# Designing a minibinder for a MoaD/ThiS family protein

The target is a MoaD/ThiS family protein from Photobacterium.

Target sequence: MNTEINVVINVPKALGESVEISLNKPSSILEVINNNLEKSIIDKIIYDNEFSRFALIYLNGERVKNSDSLVFTSKNDIDIIIPMAGG

Starting binder sequence: PSRRLRRLLRFLRKAADFYRDLAGEVSEGDRRHIRRVIEALEEARKEESIEAVLDKLREVEGVSVEKTPNGEAAMVVSLPEAGVDITIYLPLD

The two are predicted to dock like this:
Amino acid sequence: MNTEINVVINVPKALGESVEISLNKPSSILEVINNNLEKSIIDKIIYDNEFSRFALIYLNGERVKNSDSLVFTSKNDIDIIIPMAGG
Amino acid sequence: PSRRLRRLLRFLRKAADFYRDLAGEVSEGDRRHIRRVIEALEEARKEESIEAVLDKLREVEGVSVEKTPNGEAAMVVSLPEAGVDITIYLPLD
């Protein structure tokens, strides 16, 4: 009966706040990110419904590409690395 | 190793992944620099303290590492042929 899926989304503190959420069903990693992070962060990592080729997204330590549906376990860490280009 | 150190060491692998991808996008001169950066990231993963990790990264010419008030370190890599600096924030907490 308990199907709660815990997800922590880690972003660089210099760029925004990390988020902890609970889901009651498996969701795509793209949906989880789009629905739960600030727009300013989303604009840096998602273009045209796909992850930027320069953003690095990890689910439980494994790098993911643009996701279709992913089944989350009961406890999940999404780590997002956002290299910032300047000059 | 402490939990904070283990987190930092795992993050260095991810930073190296980014630079491996970037190496295919840049000029030959910047690519040689990026290979030195990747090597330093991999060697820093062998260090036994956060400060030793940061010092190892600072040894590379064109790389700076400065702590931020947020409990991170800004690692900046200069790519002179591309005319850009790349910043990745490393977790220290």

Every structure and outcome here is a computed prediction, and none has been checked by experiment.

## Polar side chains on the helix and strands

How does Glu72Leu alter the way the binder recognises the target? In the starting design, our first baseline, Glu72 sits on the binder's second strand, lies against the target's Pro12 and Lys13, and hydrogen bonds to the backbone of Lys13 and Ala14. Predicted recognition worsens sharply, and the mutation is dropped. The binder no longer has a reliable placement on the target, probably because leucine's hydrocarbon side chain cannot supply those hydrogen bonds.

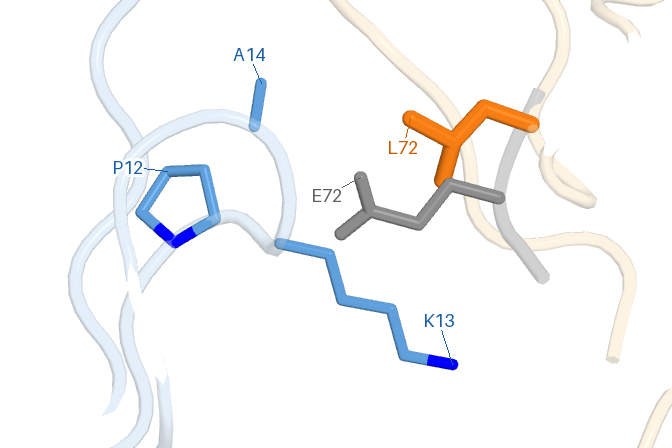
Glu72Leu beside the target's Pro12, Lys13 and Ala14, with the old side chain in gray, the new one in orange and target residues in blue. These views use one predicted model apiece and draw its polar contacts as dashes; a bond that most other predictions lack is treated as absent in the text.

Would Asp21Asn hurt how this binder sticks to the target? Asp21, on the binder's first helix, forms a salt bridge with the target's Arg63. Yes, it is predicted to hurt, so aspartate stays. Asparagine loses the bridge and only grazes the target's Arg53 and Phe54. Since the two side chains are nearly the same shape, the missing charge is the likely cause.

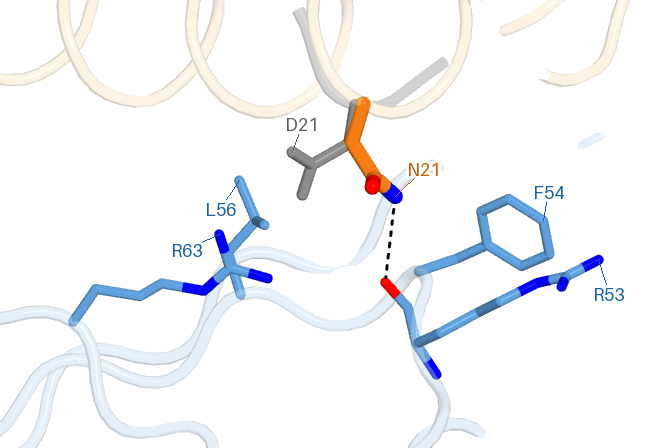
Asp21Asn with the target's Arg53, Phe54, Leu56 and Arg63.

Could Thr87Val give the binder a tighter hold? Thr87, on the binder's third strand, pairs with the target's Met84 through a backbone hydrogen bond. No, the modelled hold is looser, and threonine is kept. Valine preserves the backbone bond, and the binder's Phe11 even gains contact with the target's Asp79, so the contacts do not explain the decline.

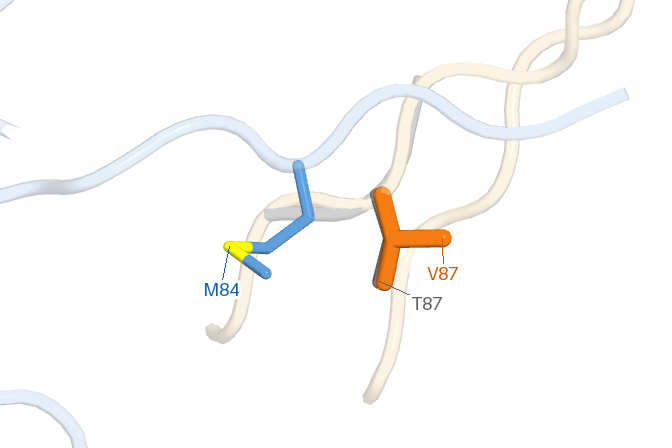
Thr87Val next to the target's Met84.

Does binding survive Glu25Lys intact? Glu25, further along the binder's first helix, makes a salt bridge with the target's Arg53. No, predicted binding weakens, and the baseline stands. Lysine puts a positive charge close to the positive arginine, which presumably turns an attraction into a repulsion.

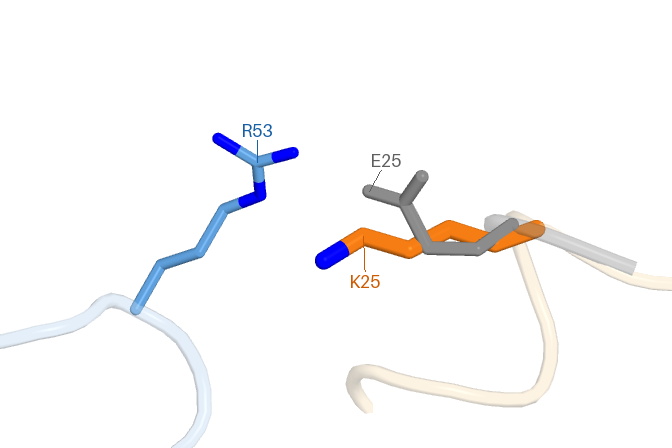
Glu25Lys and the target's Arg53.

How does the neutral Glu25Gln alter recognition? It replaces the same glutamate that pairs with the target's Arg53. Recognition is predicted to worsen, so Glu25 remains. Glutamine finds no lasting contact with the target. Read alongside the lysine trial, this suggests that the salt bridge itself is useful, and that avoiding repulsion is not enough.

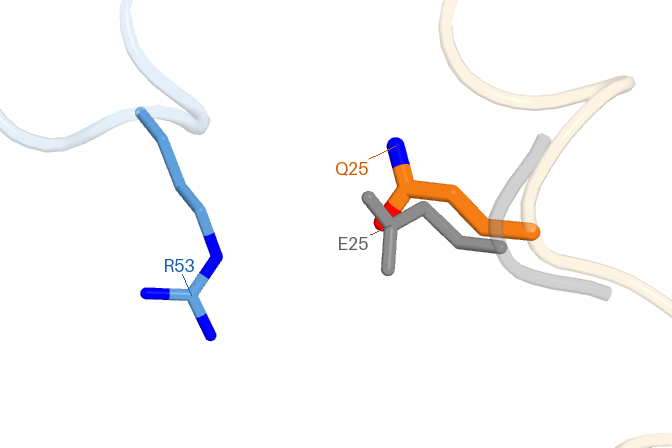
Glu25Gln and the target's Arg53.

Would Glu72Gln hurt how the binder sticks? This swaps an acid for an amide at the residue that grips the backbone of the target's Lys13 and Ala14. Yes, the predicted damage is large, and the mutation is discarded. As with leucine, no dependable bound arrangement emerges. Glutamine has the same reach as glutamate and can hydrogen bond, so the site seems to need the charged carboxylate, a strong acceptor for backbone NH groups.

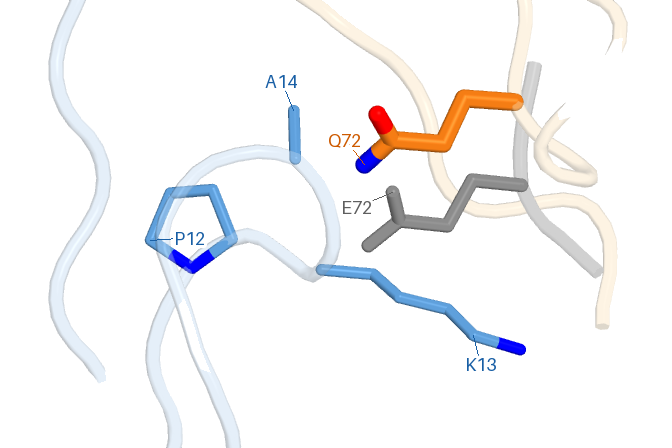
Glu72Gln with the target's Pro12, Lys13 and Ala14.

## The helix face and the third strand

Could Phe11Tyr give the binder a tighter hold? Phe11, on the binder's first helix, rests against the target's Ile81. Yes, the predicted hold is tighter, and this design becomes the baseline. Tyrosine keeps the Ile81 contact while also touching the target's Asp79 and hydrogen bonding to it. A ring tipped with a hydroxyl plausibly suits a spot where a hydrophobic side chain lies next to an acid.

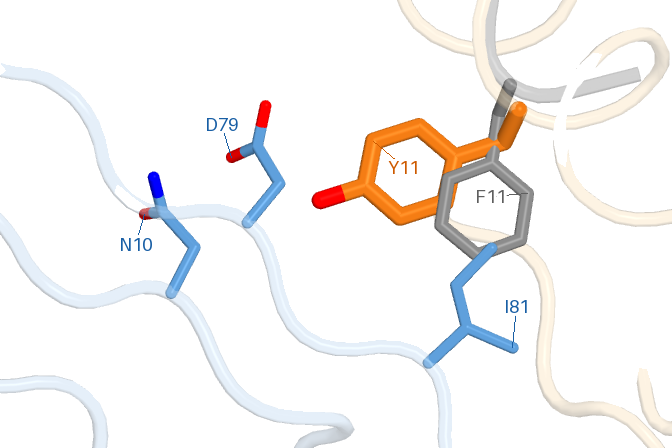
Phe11Tyr with the target's Asn10, Asp79 and Ile81.

Does binding survive Tyr89Gln intact? Tyr89, on the binder's third strand, lies across the target's Pro12 and Ala14. No, binding is expected to weaken, so tyrosine stays. Glutamine touches the same residues, but a slim, polar side chain probably covers this nonpolar patch less well than a flat ring does.

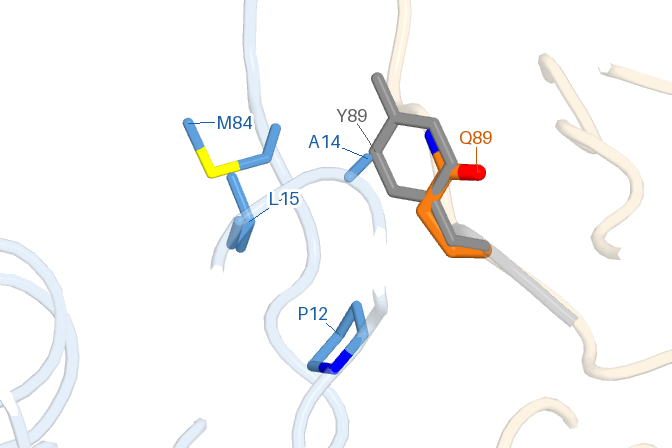
Tyr89Gln among the target's Pro12, Ala14, Leu15 and Met84.

How does Tyr89Phe alter recognition? This removes only the hydroxyl from the ring that covers the target's Pro12 and Ala14. Predicted recognition is essentially unchanged, and the baseline keeps Tyr89. Phenylalanine makes the same contacts. Together with the glutamine result, that points to the ring as the useful part, with the hydroxyl contributing little.

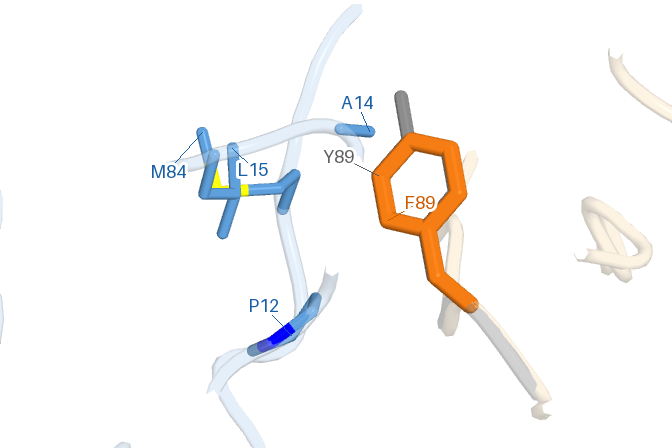
Tyr89Phe among the target's Pro12, Ala14, Leu15 and Met84.

Would Asp17Ser hurt how the binder sticks? Asp17, in the middle of the binder's first helix, hydrogen bonds to the target's Tyr58. Yes, it is predicted to hurt badly, and it is not adopted. Serine makes only glancing contact with Tyr58. Although it can form hydrogen bonds, it is shorter and uncharged, and is likely a poor substitute as a partner for the tyrosine's hydroxyl.

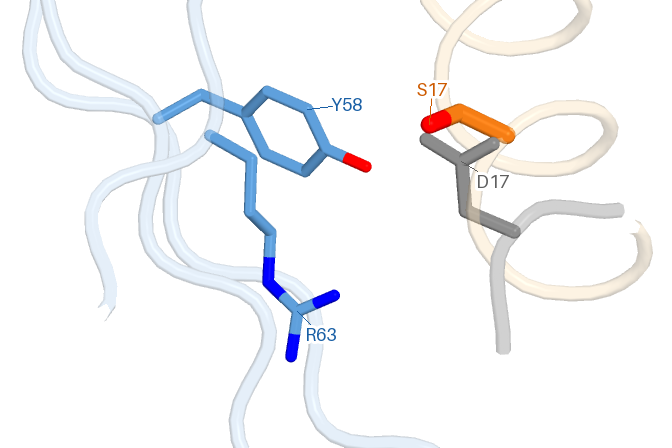
Asp17Ser with the target's Tyr58 and Arg63.

Could Ile88Leu tighten the hold? Ile88, on the binder's third strand, sits against the target's Pro83. No, the computed hold stays similar, and isoleucine is retained. Leucine covers Pro83 too, so either hydrophobic shape appears to serve. Elsewhere, the binder's Tyr11 loses its hydrogen bond and packing with the target's Asp79 at no clear cost, a reason for caution in crediting that bond alone for the earlier gain.

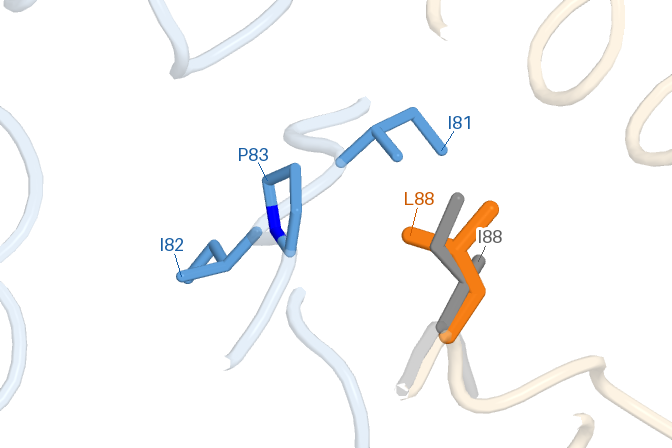
Ile88Leu beside the target's Ile81, Ile82 and Pro83.

Does binding survive Ala15Arg intact? Ala15, on the binder's first helix, only just reaches the target's Ile81. No, predicted binding weakens drastically, so alanine stays. The binder cannot be placed on the target with any certainty. A long, charged side chain may simply not fit here, crowding either the interface or the binder's own fold. A residue with little target contact is not necessarily free to change.

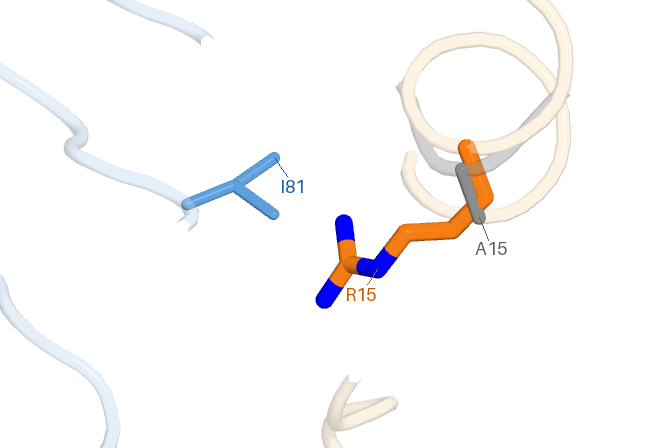
Ala15Arg near the target's Ile81.

How does Asp17Ala alter recognition? This strips the carboxylate from the residue that hydrogen bonds to the target's Tyr58. Modelled recognition becomes much worse, and Asp17 is kept. Like serine, alanine hardly reaches Tyr58. Both replacements lose the bond and both fare poorly, which suggests that it is an anchor, though these trials cannot separate aspartate's length from its charge.

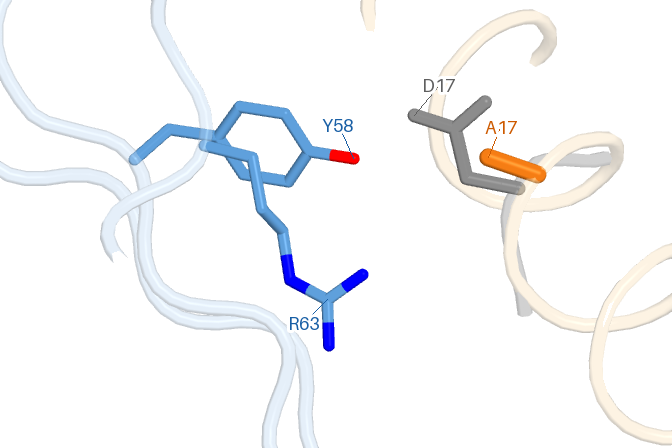
Asp17Ala with the target's Tyr58 and Arg63.

## Around the target's Lys13 and Asp79

Would Asp93Tyr hurt how the binder sticks? Asp93, the binder's last residue, forms a salt bridge with the target's Lys13. No, the prediction shows no real effect, and the baseline is left as it is. Tyrosine leans against Lys13 instead, and the binder's Arg7 picks up a hydrogen bond to the target's Asn10. These contacts may make up for the lost bridge, or a bridge at the end of the chain may be worth little to begin with.

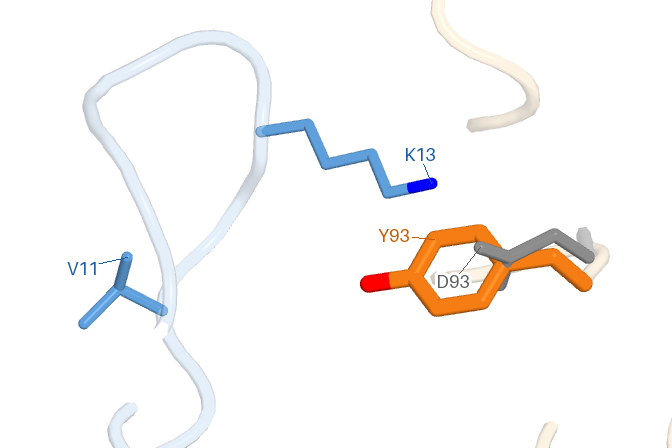
Asp93Tyr with the target's Val11 and Lys13.

Could Lys14Tyr give the binder a tighter hold? Lys14, on the binder's first helix, lies against the target's Tyr58 and Ile81 and makes a salt bridge with Asp79. Yes, the predicted hold is much tighter, and the mutation joins Phe11Tyr in the baseline. Tyrosine nestles against Tyr58, Asp79 and Ile81 and hydrogen bonds to Asp79, while the binder's Arg10 gains a salt bridge to that same acid. The ring probably fills the site better than a flexible lysine, and Asp79 still has a positive partner.

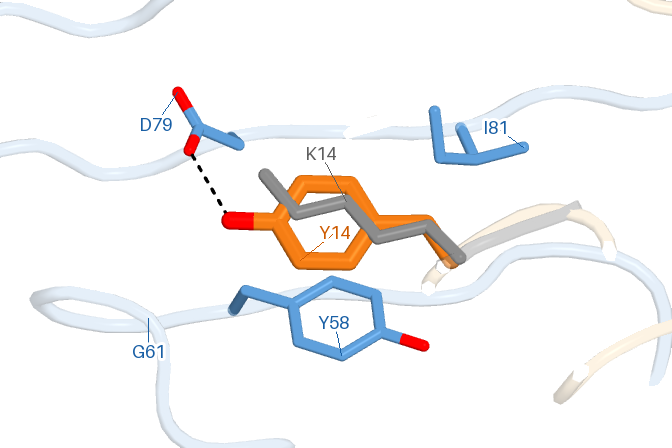
Lys14Tyr with the target's Tyr58, Gly61, Asp79 and Ile81.

Does binding survive Glu72Tyr intact? The binder's Glu72 still touches the target's Pro12 and Lys13 and bonds to the backbone of Lys13 and Ala14. No, binding is predicted to weaken greatly, so glutamate stays. Tyrosine keeps the packing and the bond to Lys13, but not the bond to Ala14. The binder's Asn70 also loses contact with Lys13, and its Tyr89 with Pro12. Once again the carboxylate looks hard to replace, and the bulky ring may also disturb its neighbours.

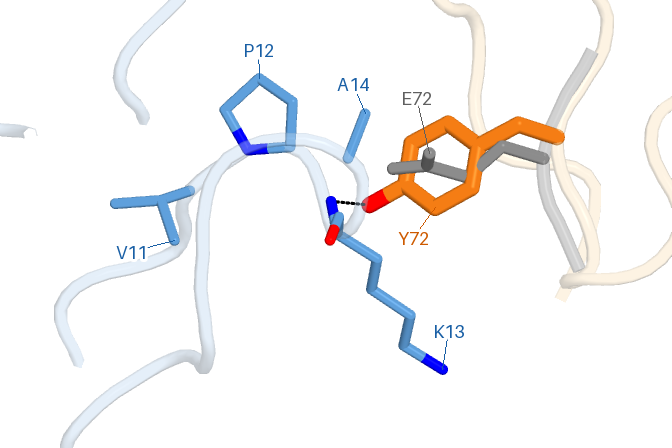
Glu72Tyr with the target's Val11, Pro12, Lys13 and Ala14.

How does Asn70Ala alter recognition? Asn70, in the binder loop just before the second strand, rests against the target's Lys13. Recognition is predicted to stay about the same, and the mutation is not carried forward. Alanine merely brushes Lys13, so the asparagine's contact appears to matter little.

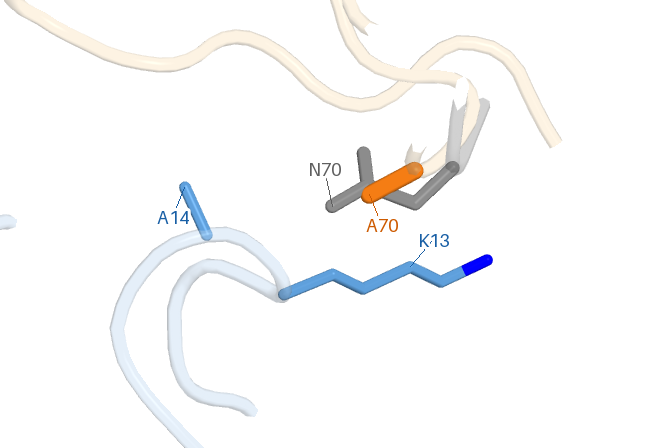
Asn70Ala near the target's Lys13 and Ala14.

Would Tyr14Glu hurt how the binder sticks? The binder's Tyr14 contacts the target's Tyr58, Asp79 and Ile81 and hydrogen bonds to Asp79. Yes, the predicted loss is large, and Tyr14 stays. Glutamate touches the same residues, but loses the hydrogen bond and brings a negative charge close to Asp79. The binder's Ile88 gains contact with Ile81, which does not rescue the design. Repulsion and the missing ring probably both contribute.

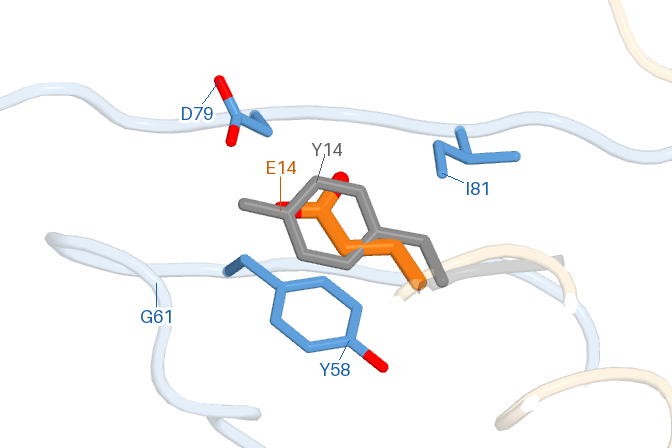
Tyr14Glu with the target's Tyr58, Gly61, Asp79 and Ile81.

## The interface as a whole

The best design is the starting binder with Phe11Tyr+Lys14Tyr. It is predicted to bind far better than the start, and its interface is modelled with confidence.

Final binder sequence: PSRRLRRLLRYLRYAADFYRDLAGEVSEGDRRHIRRVIEALEEARKEESIEAVLDKLREVEGVSVEKTPNGEAAMVVSLPEAGVDITIYLPLD

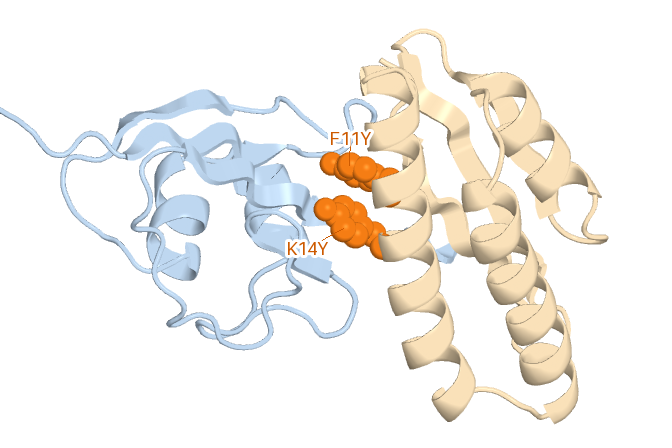
The whole final complex, with the target in pale blue, the binder in pale orange and the side chains that differ from the start as orange spheres.

Against the target's Tyr58, Asp79 and Ile81, the predictions favor tyrosines at binder positions 11 and 14, which offer rings for packing and hydroxyls for the acid. Position 14 gives the larger gain. They also favor keeping the binder's Glu72 for the backbone of the target's Lys13 and Ala14, and its Asp17 for Tyr58, since every replacement tried at either position is very costly. The binder's Asp21 and Glu25 do best as acids facing the target's Arg63 and Arg53.

On the third strand, the predictions favor an aromatic ring at position 89 over the target's Pro12 and Ala14, isoleucine or leucine at 88 against Pro83, and threonine over valine at 87. Binder residues 85 and 87 pair with the target's backbone at Gly86 and Met84. The binder's Phe18 covers the target's Leu56 and Pro83, and its Arg13 bonds to the backbone of Gly61, but neither is tested. Binder positions 70 and 93 tolerate the substitutions tried.

The changes to avoid, according to the predictions, are neutralising the binder's acids at 17, 21, 25 or 72, placing a like charge beside the target's Asp79 or Arg53, and putting a long, charged residue such as arginine in place of the binder's small Ala15.